User: The target is a lipid-binding hydrolase from Pontibacter, and the binder is a nanobody, numbered sequentially along its chain.

Target: MKLKYTLLLTLFLSLGFLTSCDDDDEEEIAYTATYPISGDWSVTFSIETAPGQFEPLVEHTEVLIYNTAANVPTEVWIDDEGHFWDFKVRTPININNLTFGGENLENMSYNSQVTVTDGQVFLNAVEVNNIMRDSIYFRVSFSDDEEPFGTIYHVYGHRSTGFE

Starting binder: EVQLQESGGGLVQAGGSLRLSCAASGSIFSYFVMGWYRQAPGKQREVVAVIDILGEPYYVDSVKGRFTISRDNAKNTVYLQMNSLKPEDTAVYYCNVDYEFTVDDLEWGKGTLVTVSS

This is the structural model for those sequences.
Amino acid sequence: MKLKYTLLLTLFLSLGFLTSCDDDDEEEIAYTATYPISGDWSVTFSIETAPGQFEPLVEHTEVLIYNTAANVPTEVWIDDEGHFWDFKVRTPININNLTFGGENLENMSYNSQVTVTDGQVFLNAVEVNNIMRDSIYFRVSFSDDEEPFGTIYHVYGHRSTGFE
Amino acid sequence: EVQLQESGGGLVQAGGSLRLSCAASGSIFSYFVMGWYRQAPGKQREVVAVIDILGEPYYVDSVKGRFTISRDNAKNTVYLQMNSLKPEDTAVYYCNVDYEFTVDDLEWGKGTLVTVSS
């Protein structure tokens, strides 16, 4: 029936409960149970080479965080889409304080374990192109890493809006 | 472009205290790491203290227990409370910040001189 290209403008509404106090002109967006931890994140993977000194390994790459099929506020998928290590892990979250992490999580991409620690989302924490955006931080380590074993990778970035 | 402005240095007697502050300008309000560094005459610049975006601090052993680093992300500002100062703390103190992709382009500021007299 529809033959047209529909340019869907997906609006990011203000955080949390959709700013439900402002109802007339606002497009209603259905959030997953895992928002605002879920999202498409533009991040840098880095390594600490000396105390307080970090070197980027992969810059401006994407990490996807999204609800599991259960769509519950207690877990997400974290998926680097193969841009760094090729990991996808089911990760515990706390939606009330926007934290996430777990030890020895099963990697769904191949047989290995992934540890995510100190995961945190910060709302409206950075300005990118004159727009305030959420930022994200976590540490990650891999059971199949090489020497030196036990390397902690630091991941920091901001929410990508893409075309919305 | 990020610009760094250190302040709070001065001349102080041994055992005294100073509070340094550093405001970082620019469009990034939540730096990944913020830190304090110092350089005594004829020596290489060394890390003094760093604090990550979660507020977790690191201190070199020579200042642990005497110095306290803190950050105010809303103001892009890092602080160094320096207590029980010793003559060996005499140096020019610099701040710096690390964020996801521009660290290598940051130039050090002028710093703030701390002189601790006997």

Expert: All structures and effects on binding here are computational predictions, not measurements.

User: What does D52→E + I53→V + E100→T + F101→L do to the binder?

Expert: The predicted effect is strongly negative, so the starting sequence remains the working design. In the binder's CDR2, D52 originally forms a salt bridge with target R139, and I53 rests against target F122, Y137 and Y156. The CDR3 residues E100 and F101 only graze the target. A smaller valine may cover the aromatic patch less well, but the variant has no reliable pose, and no single replacement can be blamed.

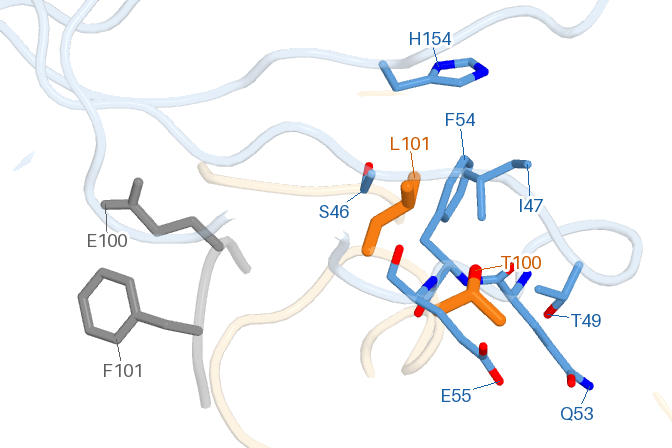
F101→L + E100→T overlaid on the earlier pose near target S46, F54 and H154, with old side chains gray, new ones orange and target residues blue. In every panel, a dashed line is a polar contact in that particular model; the text counts only contacts that most of the models share.

User: What about S27→N + F32→W + L54→Y + D98→E?

Expert: This also has a strongly negative predicted effect and is dropped. Beforehand, binder F32 lies against target F54, Y137 and Y156, and binder L54 against target D118, Q120, F122 and Y137. Binder S27 meets target E127, while binder D98 is peripheral. Larger rings may crowd the aromatic surface, though the variant cannot be placed with confidence.

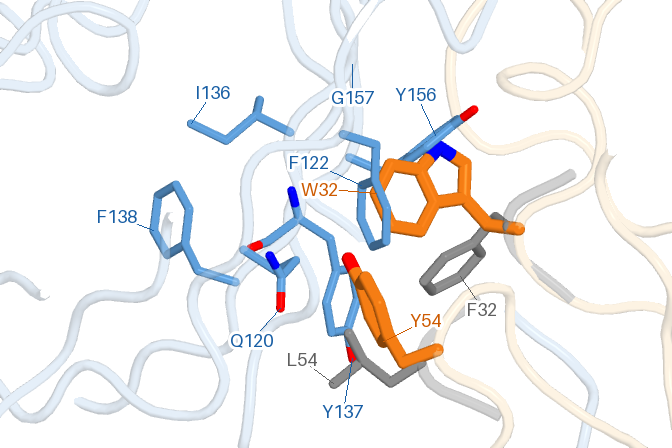
L54→Y + F32→W overlaid on the earlier pose near target Q120, F122, Y137 and Y156.

User: And S27→L alone?

Expert: The predicted effect is strongly negative, and serine stays. This CDR1 residue sits against target E127, and with leucine no dependable pose emerges. A bulky hydrocarbon plausibly makes a poor neighbor for that carboxylate.

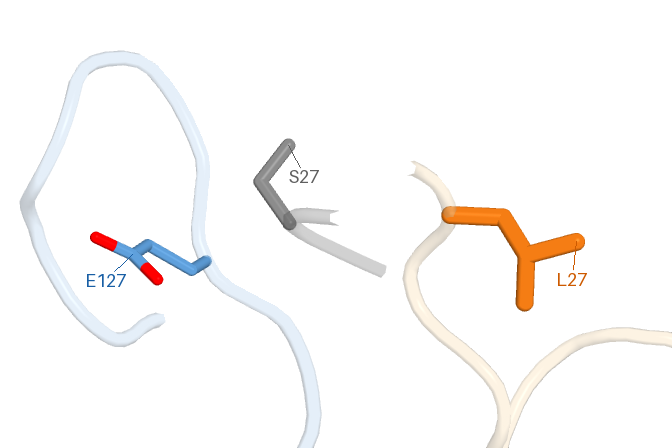
S27→L overlaid on the earlier pose beside target E127.

User: How does F32→N + V33→T fare?

Expert: Its predicted effect is strongly negative, so neither is kept. Both original CDR1 residues lean on target F54, and binder F32 also reaches target Y137 and Y156. Making them polar probably sacrifices a hydrophobic match, although there is no trustworthy pose to confirm it.

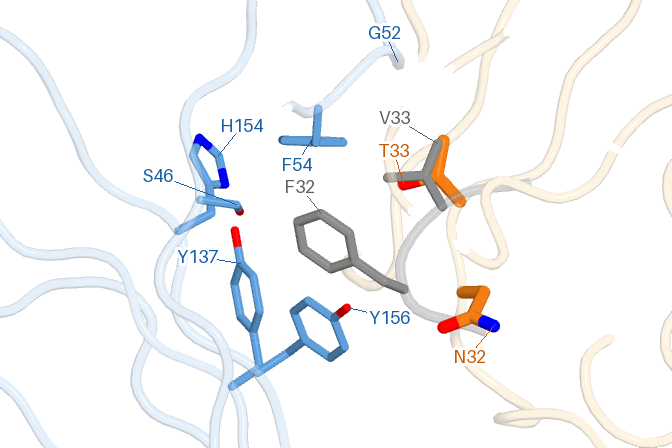
F32→N + V33→T with target F54, Y137 and Y156.

User: What happens with just F32→W?

Expert: The predicted effect is negative, and phenylalanine stays. Its fit among target F54, Y137 and Y156 gives way to an uncertain pose. Being aromatic is apparently not enough here, and ring size or shape may matter too.

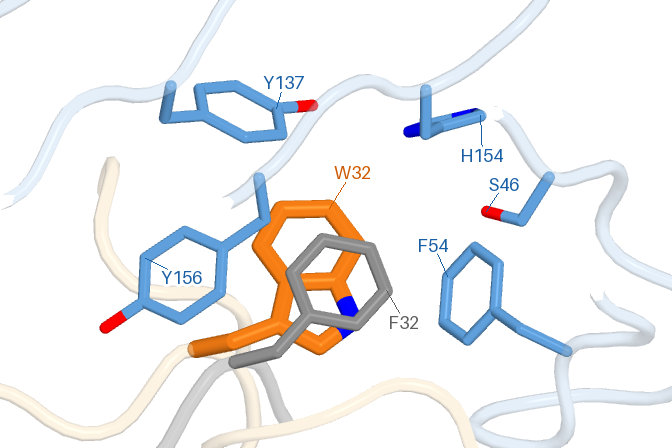
F32→W among target F54, Y137, H154 and Y156.

User: What about Y31→F + Y58→L?

Expert: The pair is set aside, with a strongly negative predicted effect. Binder Y31 in CDR1 has no consistent target contact, whereas binder Y58 in CDR2 rests on target P51. Aromatic rings often stack well on proline, so losing that ring may contribute, but the variant's placement is unresolved.

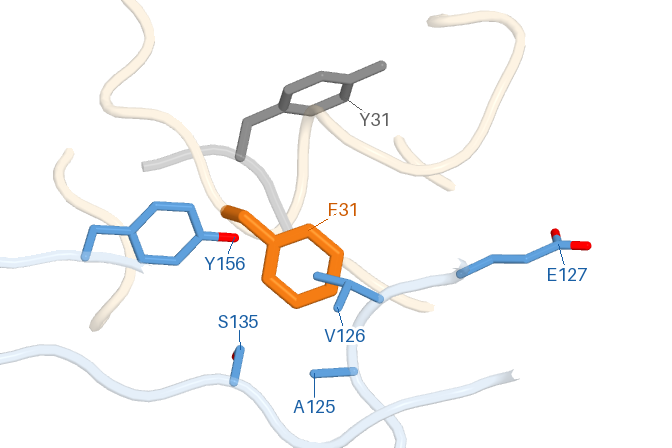
Y31→F overlaid on the earlier pose near target A125, V126 and E127.

User: And S30→G + E56→R?

Expert: The predicted effect is positive, and both enter the working design. Binder E56 in CDR2 has no stable partner, but arginine there forms a salt bridge with target D118 and a hydrogen bond to target Y137, despite lying near the like-charged target R139. In CDR1, glycine keeps the backbone hydrogen bond to target Y156 while giving up serine's contacts with target A125. Binder D52 also loses its salt bridge to target R139. The new charge pair may outweigh these losses, though this round does not separate the replacements.

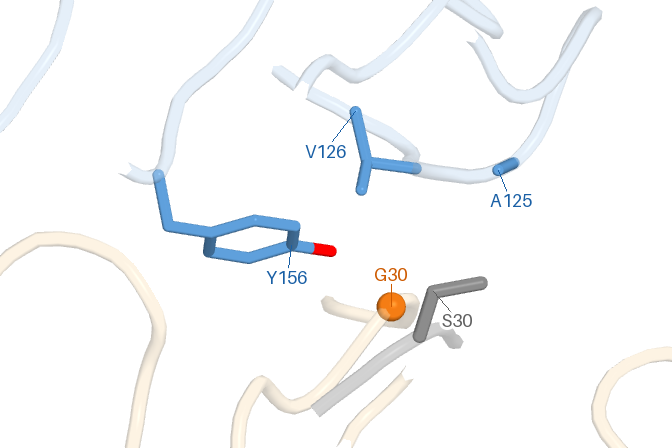
S30→G beside target A125, V126 and Y156.

User: What does F101→G do on that background?

Expert: It has a negative predicted effect and is not adopted. The CDR3 phenylalanine only brushes target T44 and E59. With glycine, the backbone hydrogen-bonds to target S46, and binder E100 gains a hydrogen bond to target H60. These gains do not explain the result.

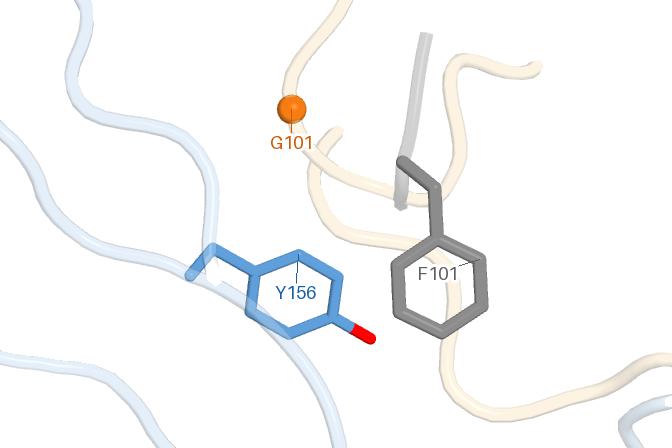
F101→G near target Y156, with the old binder overlaid on the new pose.

User: How about V50→Q + F101→Q?

Expert: The predicted effect is negative, leaving the working design unchanged. Binder V50 in CDR2 sits against target G52, which glutamine only skims, and binder position 101 remains loosely engaged. The pose moves: binder Y31 reaches target V126 and E127, but binder G30 and I53 lose contacts with target Y156, and binder L54 loses target Q120. Loosening the hold around the aromatic patch may be the cost.

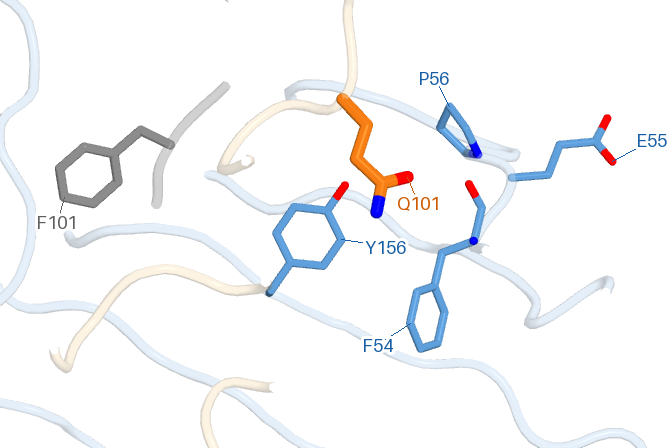
F101→Q near target F54, P56 and Y156, with the old binder overlaid on the new pose.

User: And Y58→L by itself?

Expert: Here the predicted effect is negative, so tyrosine stays. Leucine still contacts target P51, and binder F29 gains contact with target A125. A flat ring may simply suit the proline better than a branched chain does.

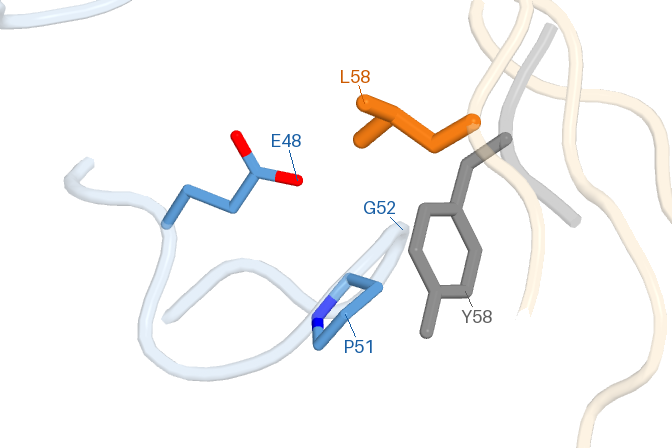
Y58→L beside target E48, P51 and G52.

User: What comes of E100→D + T102→N?

Expert: A positive predicted effect carries both into the working design. The original CDR3 residues make only glancing contacts. Binder D100 remains marginal, but N102 settles against target P56. Between them, binder F101 gains a backbone hydrogen bond to target S46 and packing against target H154 and V155, while binder I53 loses target Y137. The pair seems to seat the loop better.

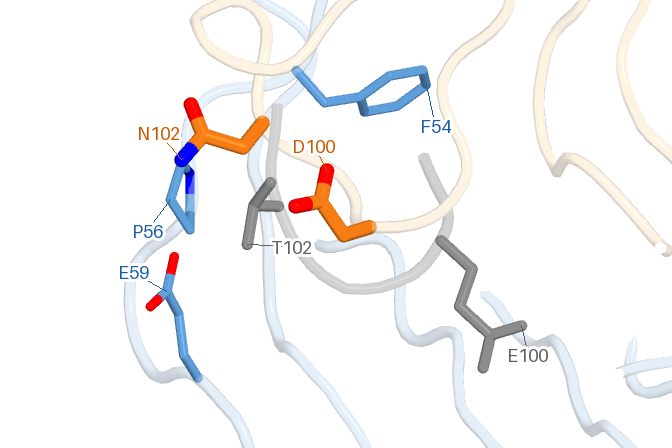
T102→N + E100→D near target F54, P56 and E59, with the old binder overlaid on the new pose.

User: What about S27→N + N102→M?

Expert: The predicted effect is strongly negative, and both are discarded. Binder N27 hydrogen-bonds to target E127, which serine only grazes at this stage. Methionine lies against target E59 instead of P56. Binder Y99 gains target Y156, but binder V33 loses target G52, and hydrogen bonds disappear from binder Y37 to target Q53 and from binder R56 to target Y137. The scattered losses may outweigh the gains.

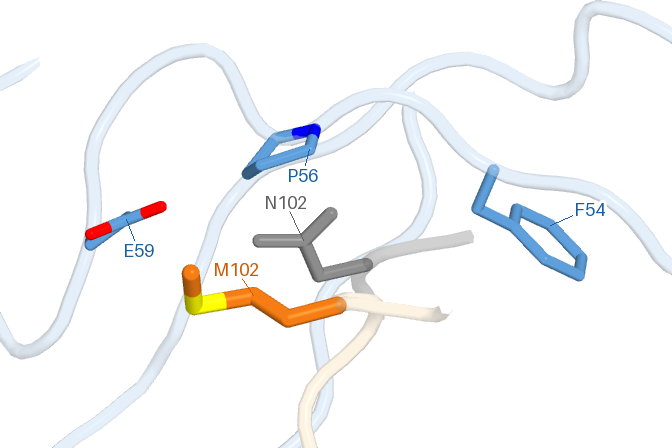
N102→M with target F54, P56 and E59.

User: And I53→L + G55→D + F101→G + L106→I?

Expert: Together they have a positive predicted effect, and all join the working design. Binder L53 reaches target Y137 as well as F122 and Y156, and binder N102 gains a hydrogen bond to target E59. Binder positions 55 and 106 have no lasting target contact before or after. Glycine surrenders the now extensive packing of binder F101, and binder V33, R56 and V103 lose contacts too. Leucine's fit may compensate, but its share is not isolated. F101→G, unfavorable alone earlier, is at least tolerated in this setting.

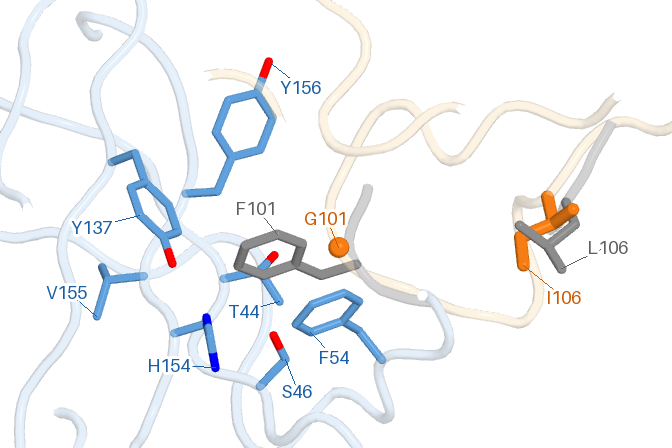
F101→G + L106→I with target T44, S46, F54, H154 and Y156.

User: How does L53→I + N102→S turn out?

Expert: The predicted effect is strongly negative, so binder L53 and N102 stay. The leucine spans target F122, Y137 and Y156, and the asparagine engages target P56 and E59. The variant has no reliable pose. Since isoleucine serves in earlier working designs, suspicion falls on the shorter serine or on the changed background.

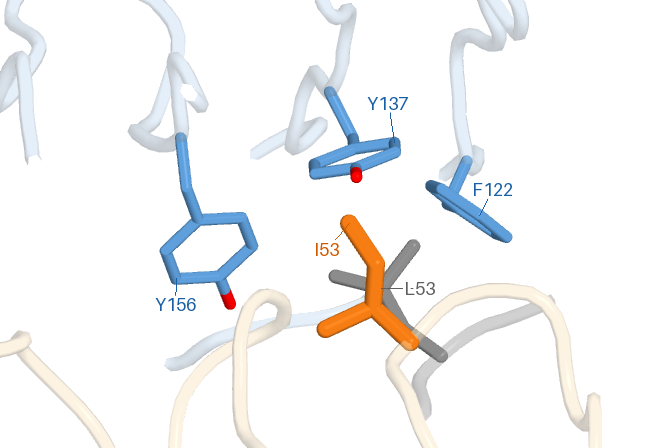
L53→I overlaid on the earlier pose near target F122, Y137 and Y156.

User: What about S27→A + F29→L + Y31→S + L53→D?

Expert: This set is rejected on a strongly negative predicted effect. In the working design, binder S27 hydrogen-bonds to target E127, binder F29 brushes target A125 and V126, and binder Y31 has no regular partner. Alanine cannot make that side-chain bond, and aspartate puts a charge where binder L53 meets aromatic rings. Either could hurt, but the variant cannot be positioned dependably.

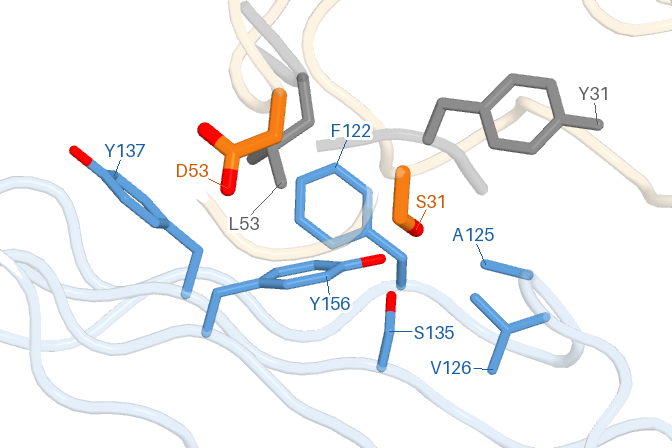
L53→D + Y31→S overlaid on the earlier pose near target F122, A125, Y137 and Y156.

User: And R56→V?

Expert: Its predicted effect is strongly negative, and arginine is retained. Valine loses the salt bridge to target D118 and finds no steady contact. The binder shifts, its F29, Y31 and D100 gaining packing while its N102 leaves target P56 and its V103 loses a backbone hydrogen bond with target F54. This suggests that the salt bridge helps hold the whole orientation.

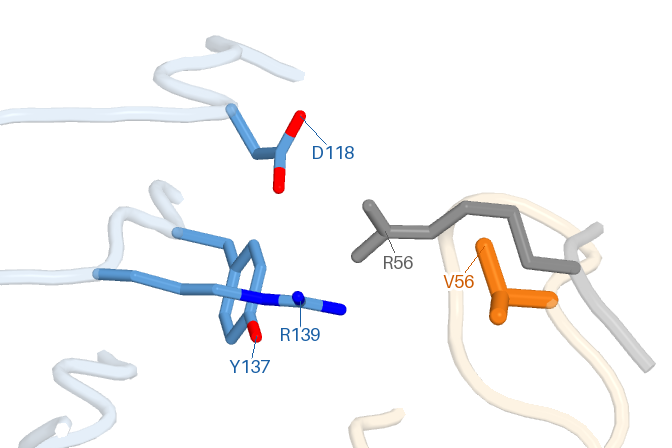
R56→V beside target D118, Y137 and R139.

User: What does Y31→A do?

Expert: The predicted effect is positive, and alanine joins the working design. Neither residue contacts the target consistently. However, binder F29 now rests on target F122, and in the binder framework Y37 hydrogen-bonds to the backbone of target P51 while V47 packs against that proline. The benefit looks indirect, perhaps because a smaller side chain lets the binder settle.

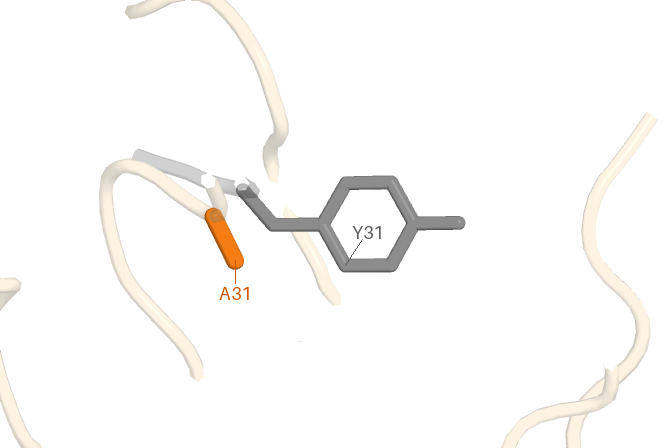
Y31→A, with no target residue near enough to be drawn.

User: Which design is best overall?

Expert: The current working design, whose predicted effect relative to the start is strongly positive and whose interface is modelled with confidence. It carries S30→G + Y31→A + I53→L + G55→D + E56→R + E100→D + F101→G + T102→N + L106→I.

Final binder: EVQLQESGGGLVQAGGSLRLSCAASGSIFGAFVMGWYRQAPGKQREVVAVIDLLDRPYYVDSVKGRFTISRDNAKNTVYLQMNSLKPEDTAVYYCNVDYDGNVDDIEWGKGTLVTVSS

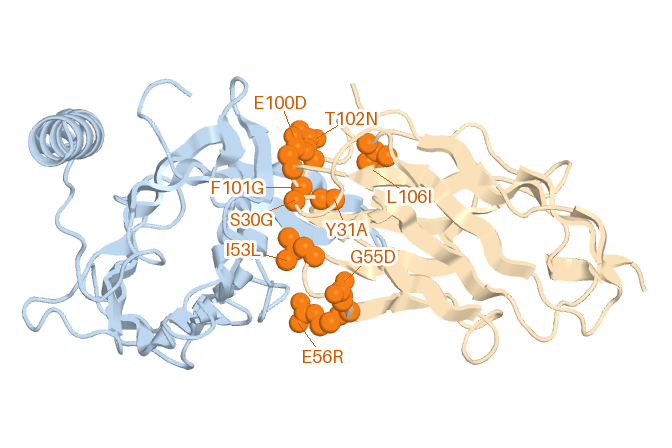
The whole final complex, with the target pale blue, the binder pale orange and side chains that differ from the start as orange spheres.

User: What does this target want from a binder?

Expert: The predictions favor hydrophobic side chains over target F54, F122, Y137 and Y156, supplied by binder F29, F32, V33, L53 and L54, with arginine at binder position 56 to pair with target D118. Small residues suit binder positions 30 and 31, where the G30 backbone bonds to target A125 and Y156. The target loop at P51 and G52 is held by binder Y37, V47, V50 and Y58, with tyrosine preferred to leucine at 58. In CDR3, binder N102 engages target P56 and E59, and binder V103 pairs its backbone with target F54.

Single replacements argue against leucine at binder position 27, tryptophan at 32 and valine at 56, while the case for glycine at 101 depends on its company. The predictions also disfavor variants with polar residues at binder positions 32, 33 or 50, aspartate at 53, or methionine or serine at 102, though that evidence comes only from combined replacements.